Biochemist: The target is a lipoprotein with this sequence: MKHRYAMLLVLLLMTGCATSPQAPEPRELAMAAPPEQTLREVVGLLMEEGYVIRRADADQGRVEAVLARWPGYRVEVMVTPEGQGSRTSLTATRSGRPLPPHTLDPLLAELQRRVGLAPR

The starting minibinder is: QYSFEDLNVELVKALKKGEDKKIKFYLKKIKKLLSEKEIKEFVKAMKIFIKSNPSMQEKEKILEKVLQ

Backbone model:
Amino acid sequence: MKHRYAMLLVLLLMTGCATSPQAPEPRELAMAAPPEQTLREVVGLLMEEGYVIRRADADQGRVEAVLARWPGYRVEVMVTPEGQGSRTSLTATRSGRPLPPHTLDPLLAELQRRVGLAPR
Amino acid sequence: QYSFEDLNVELVKALKKGEDKKIKFYLKKIKKLLSEKEIKEFVKAMKIFIKSNPSMQEKEKILEKVLQ
């Protein structure tokens, strides 16, 4: 009897203390490159910026990564077809909390620059 | 000592320069820092990245040999 209340209390504390975990508001941008090319540039850019890749799924167009240094951003990138190009959706958290959607706009701008520019 | 970020940056540099010994060295270091599940995802990501650069495609053999 009392063990059941202890388990319920722990569950309530977990939900009450974790004010999270609303889905992070995504930042979405249209990219000139097709999805496969955009996804390849996503992986390369995240690695160059110091992220540890936690999930890579070329078929779903999904990459999840965590920055290996402070502030330790966790990002999820989804790349889907849109017209002749692609649509990139980025969500980000830090310590389990959503970040403002524009926090990583410099990263997205660099991605767009790479896929929107012809090879030099 | 190398952080994971440093290893990623140096690996990408070595891949771009085609320096096979350095690629192998940094991959071995990264392998020691990752769990088995993380290694599987890292291999998938590296394959995606290597395909973005045709000059790197032969490096998939090094990737699989070191990380398996």

Structural biologist: Every structure and outcome here is a model's prediction rather than a measurement.

Biochemist: What does F4→L + E41→I + A45→M + F49→Y do to the binder?

Structural biologist: It is predicted to be very harmful. In the starting design, helix 1's F4 rests on target V52 and A68, while helix 3's E41, A45 and F49 meet target R54 to A56, I53 and G44, respectively. The variant cannot be placed reliably, so the cause is unclear.

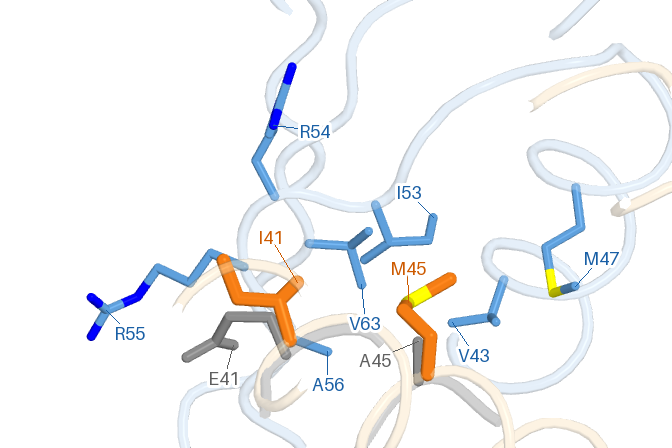
Binder A45→M + E41→I laid onto the earlier pose, old side chains gray and new orange, with target residues including V43, I53 and R54 in blue. Only one of the repeated predictions is pictured each time, with dashes for its possible hydrogen bonds; the text goes by what most predictions agree on, which may be fewer bonds.

Biochemist: And E5→Q, in helix 1?

Structural biologist: That is predicted to be very helpful, and becomes the current lead. E5 forms a salt bridge with target R69. Q5 hydrogen-bonds to both R69 and the backbone of target E48, and adds contact with E49. A neutral amide probably suits this acidic neighborhood, and it can donate a hydrogen bond where a carboxylate cannot. The gain comes despite binder N8 losing a hydrogen bond and K16 a salt bridge.

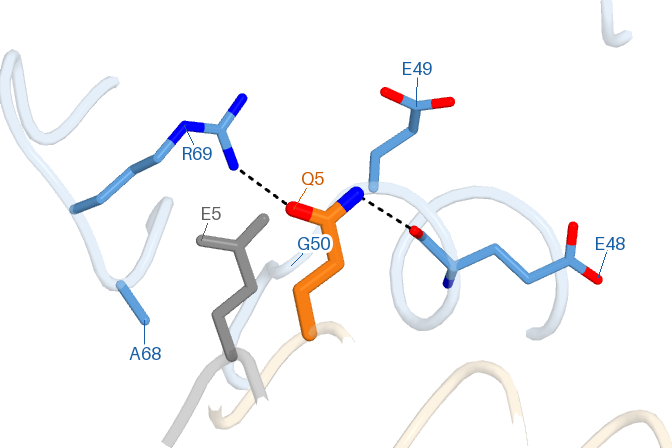
Binder E5→Q beside target E48, E49, G50 and R69.

Biochemist: What about Y2→E, in the opening loop?

Structural biologist: The prediction is very harmful. Neither residue holds steady contact with the target. Binder K44 loses target A56 and binder A45 loses target V43, but the contacts don't explain these distant effects.

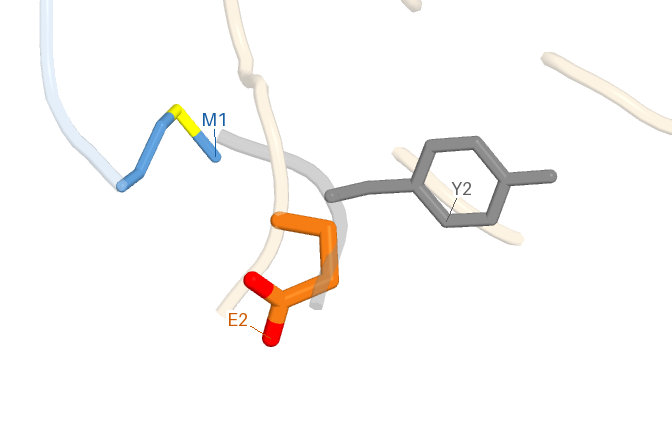
Binder Y2→E with target M1.

Biochemist: And Y2→E + S52→D?

Structural biologist: This pair is predicted to be helpful, and both join the current lead. In the loop after helix 3, S52 grazes target E36, whereas D52 grazes target R40. Binder N8 also regains its bond to the target Y51 backbone. Comparison with Y2→E alone points to D52, perhaps through attraction to the arginine, though the contact is faint.

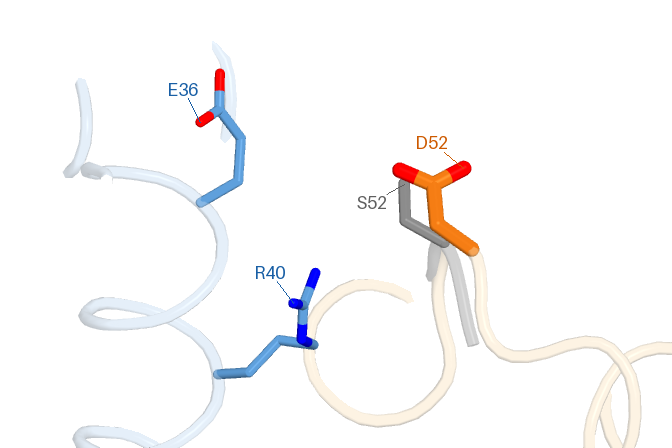
Binder S52→D near target E36 and R40.

Biochemist: How does K44→E fare, in helix 3?

Structural biologist: It is predicted to be harmful. K44 lies against target A56 and hydrogen-bonds to its backbone, while E44 hardly reaches it. Glutamate's side chain cannot stand in for lysine as a donor, which may explain the cost.

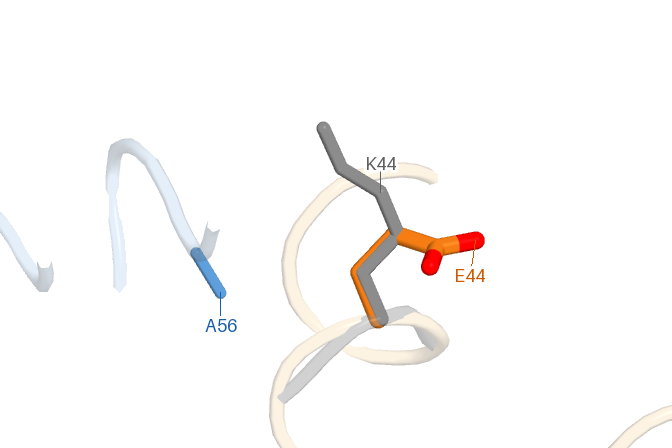
Binder K44→E beside target A56.

Biochemist: What happens with Q5→E + F49→M?

Structural biologist: Together they are predicted to be very harmful. E5 restores the salt bridge to target R69 but gives up the bond to the target E48 backbone. M49 keeps contact with target G44 and adds V43. The earlier comparison at position 5 makes glutamate the likelier culprit, though this variant doesn't separate them.

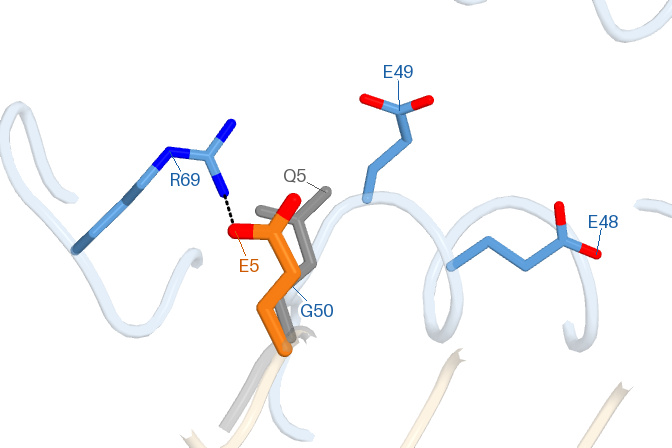
Binder Q5→E with target E48, E49, G50 and R69.

Biochemist: And I48→P, in helix 3?

Structural biologist: Proline is predicted to be very harmful. I48 nestles among target L39, R40, V43 and A58, and the variant has no dependable pose. Proline probably both shrinks this largely hydrophobic contact and disturbs the helix, since it lacks a backbone amide hydrogen.

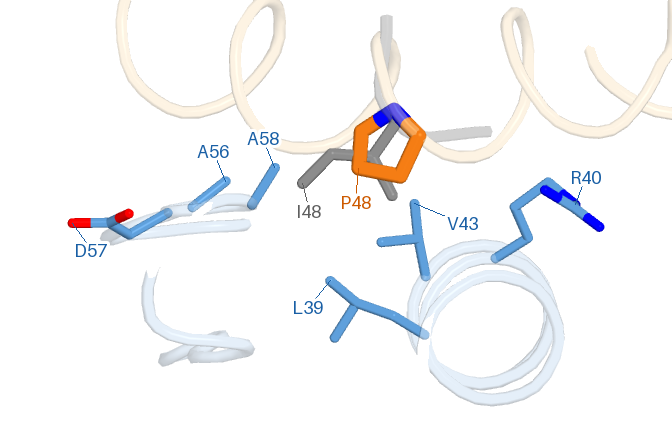
Binder I48→P laid onto the earlier pose, near target L39, R40, V43 and A58.

Biochemist: What of N8→M + K44→Y + I48→Q + F49→W?

Structural biologist: That set is predicted to be very harmful, leaving the binder's placement uncertain. In the current lead, N8 bonds to the target backbone at M47 and Y51, as K44 does at A56. Losing those bonds, making position 48 polar or crowding target G44 with tryptophan could each contribute.

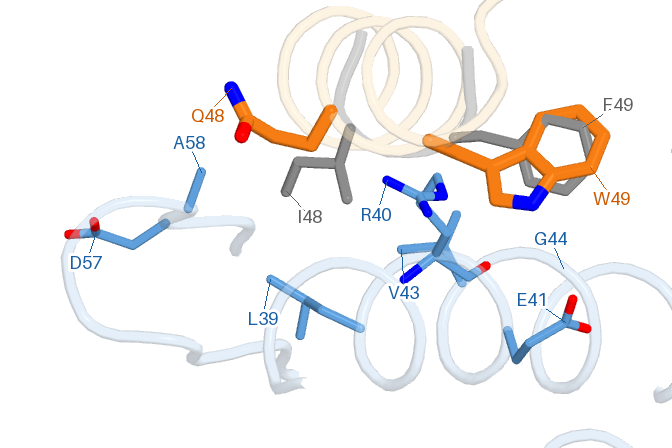
Binder I48→Q + F49→W laid onto the earlier pose, near target L39, V43, G44 and A58.

Biochemist: And M46→F + F49→M, both in helix 3?

Structural biologist: These are predicted to be harmless, changing little overall, so the current lead stays. Position 46 loses its contact with target M47, while position 49 trades target G44 for V43 and M47. Binder D52 gains a salt bridge to target R40, but binder K16 nears the like-charged target R114. Gains and losses may cancel.

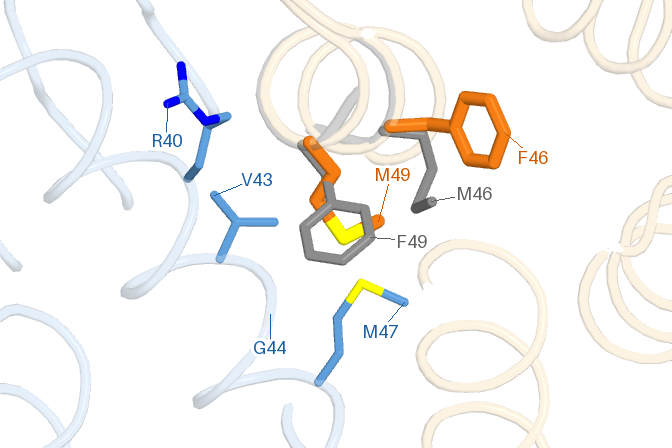
Binder M46→F + F49→M with target R40, V43, G44 and M47.

Biochemist: How about F4→S + E38→D + E41→M + F49→M?

Structural biologist: The combination is predicted to be very harmful, and no trustworthy pose emerges. In the current lead, F4 and E38 both touch target V52, E38 pairs with target R54, and binder E41 bonds to the target A56 backbone. Removing the ring, shortening one acid and replacing the other plausibly undermines the grip on this strand.

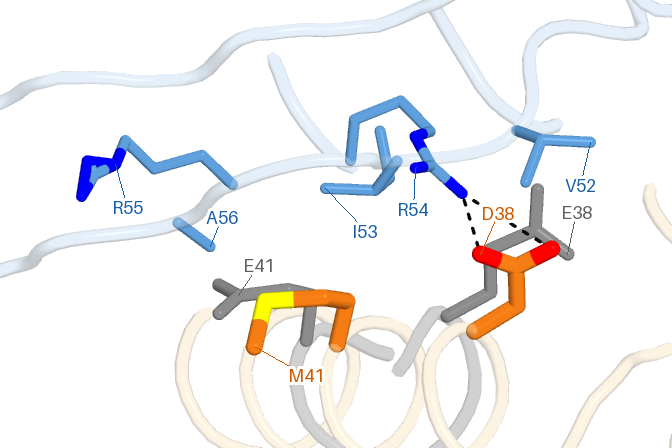
Binder E38→D + E41→M along target V52 to A56.

Biochemist: What does K16→R + L34→F + E41→N + F42→L do?

Structural biologist: It is predicted to be very harmful. Binder R16 gains salt bridges to target E41 and E48, though it nears target R114. Loop residue F34 sits more fully on target V52, and L42 retains target M47. However, binder N41 bonds to the target backbone at R54 instead of A56, and binder K44 loses A56 too. That loss may outweigh the additions.

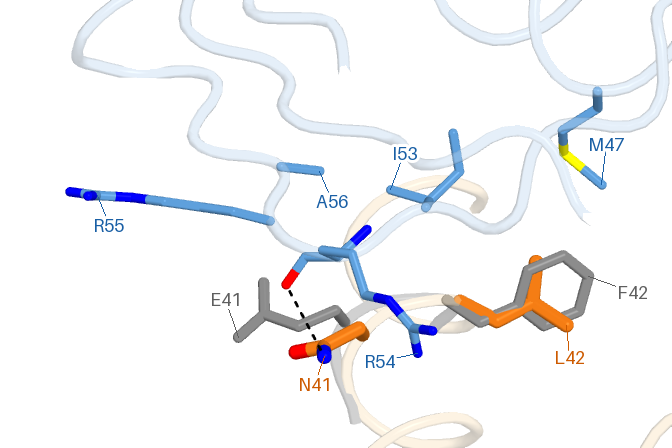
Binder E41→N + F42→L with target M47, R54 and A56.

Biochemist: And F4→Q alone?

Structural biologist: Glutamine there is predicted to be harmful. It still meets target V52 and A68 but loses G50, while binder E38 and A45 slip off target V52 and V43, respectively. A broad nonpolar ring seems to cover this patch better than an amide.

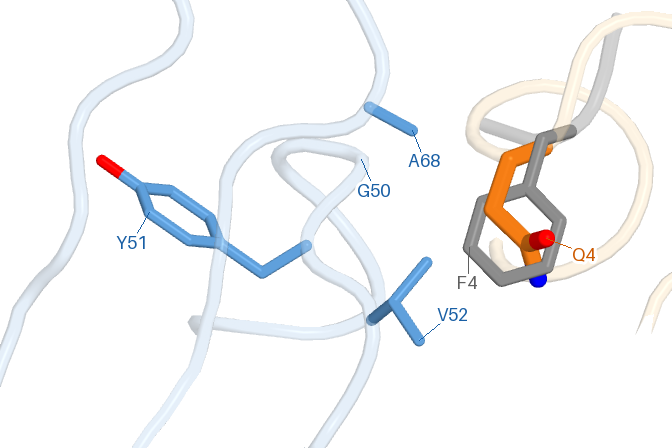
Binder F4→Q with target G50, Y51, V52 and A68.

Biochemist: What about Q5→D + K44→E + A45→S + Q57→K?

Structural biologist: This variant is predicted to be very harmful, and its docking is unresolved. It removes the donors at binder Q5 and K44, and puts a hydroxyl where A45 meets hydrophobic target V43 and I53. Any of these could matter. Q57, in helix 4, has no lasting target contact to lose.

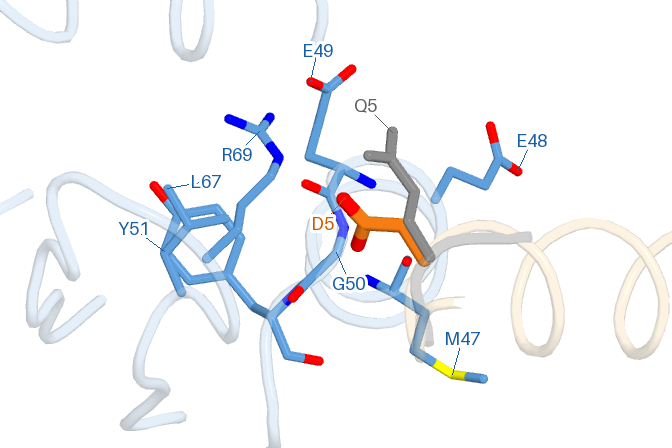
Binder Q5→D laid onto the earlier pose, near target E48, E49, G50 and R69.

Biochemist: And E41→F + F42→I?

Structural biologist: The pair comes out as very harmful in the prediction. F41 still lies along target R54 and R55, but both it and binder K44 lack their former bonds to the target A56 backbone. I42 only brushes target M47, where F42 sits firmly. Lost hydrogen bonds and looser packing may both contribute.

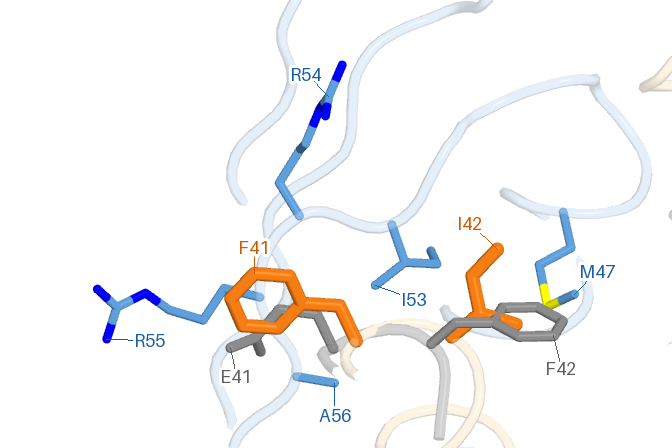
Binder E41→F + F42→I with target M47 and I53 to A56.

Biochemist: How does I48→L + F49→W fare?

Structural biologist: It is predicted to be very harmful, with no convincing arrangement of the complex. Leucine branches differently from isoleucine and may fit poorly against target L39 and V43, or tryptophan may be too bulky over target G44. Neither is tested alone.

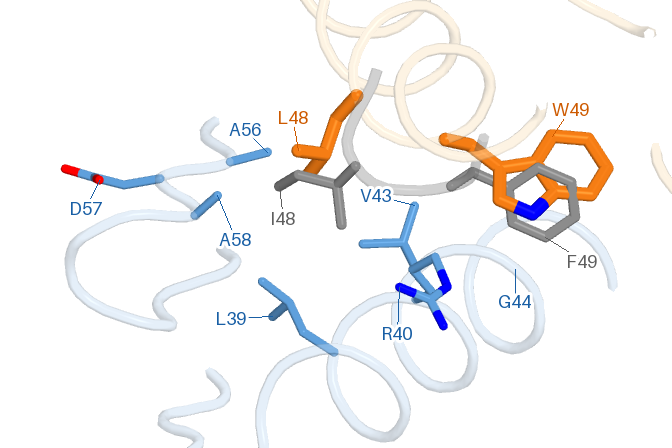
Binder I48→L + F49→W with target L39, V43, G44 and A58.

Biochemist: And N8→F + I39→V + E58→D + E64→K?

Structural biologist: These are predicted to be helpful, and all four enter the current lead. In helix 1, F8 exchanges asparagine's bonds to the target backbone for packing against target M47 and E48. Binder F4 also reaches M47, although binder V9 and V12 leave E48. Position 39 in helix 3 and positions 58 and 64 in helix 4 make no steady target contact before or after. Better burial of M47 is a plausible reason, but no substitution is isolated.

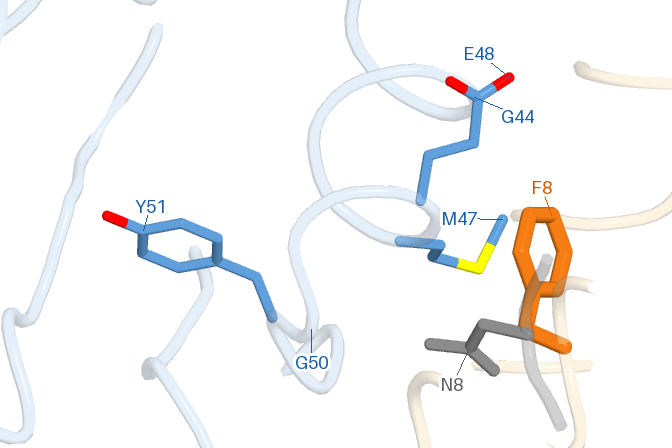
Binder N8→F with target M47, E48 and Y51.

Biochemist: Which design is best overall?

Structural biologist: That one, predicted to be far better than the start. It carries Y2→E + E5→Q + N8→F + I39→V + S52→D + E58→D + E64→K, and its modelled interface is confident.

Its sequence is: QESFQDLFVELVKALKKGEDKKIKFYLKKIKKLLSEKEVKEFVKAMKIFIKDNPSMQDKEKILKKVLQ

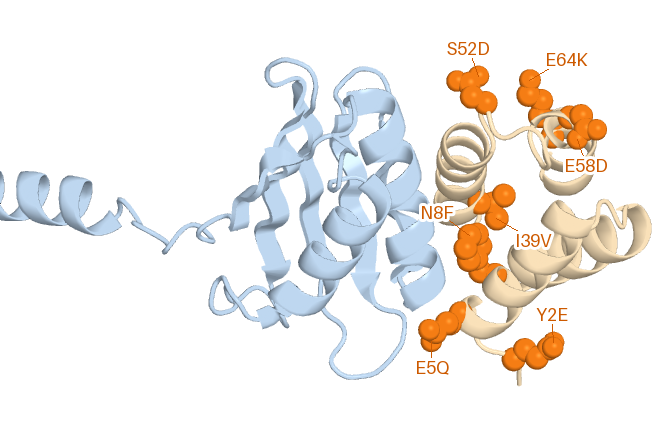
The final complex, with the target pale blue, the binder pale orange and side chains that differ from the start as orange spheres.

Biochemist: What does this target want from a binder?

Structural biologist: The predictions favor a hydrophobic center edged with hydrogen bonds to the target backbone. Binder F4, F8, F42 and the small A45 surround target M47, while binder I48 fits against target L39, V43 and A58. Binder F49 covers target G44, with methionine tolerated there alongside M46→F.

At the edges, they favor a neutral amide at binder position 5 for target E48 and R69, glutamates at 38 and 41 for target R54 and the A56 backbone, and lysine at 44. Aspartate at 52 appears useful, though it ends up near the like-charged target E36.

They disfavor acids at binder positions 5 and 44, a polar residue at 4 and proline at 48. Every variant that replaces binder E41 or introduces W49 also fares poorly, although those substitutions only appear in combination with others.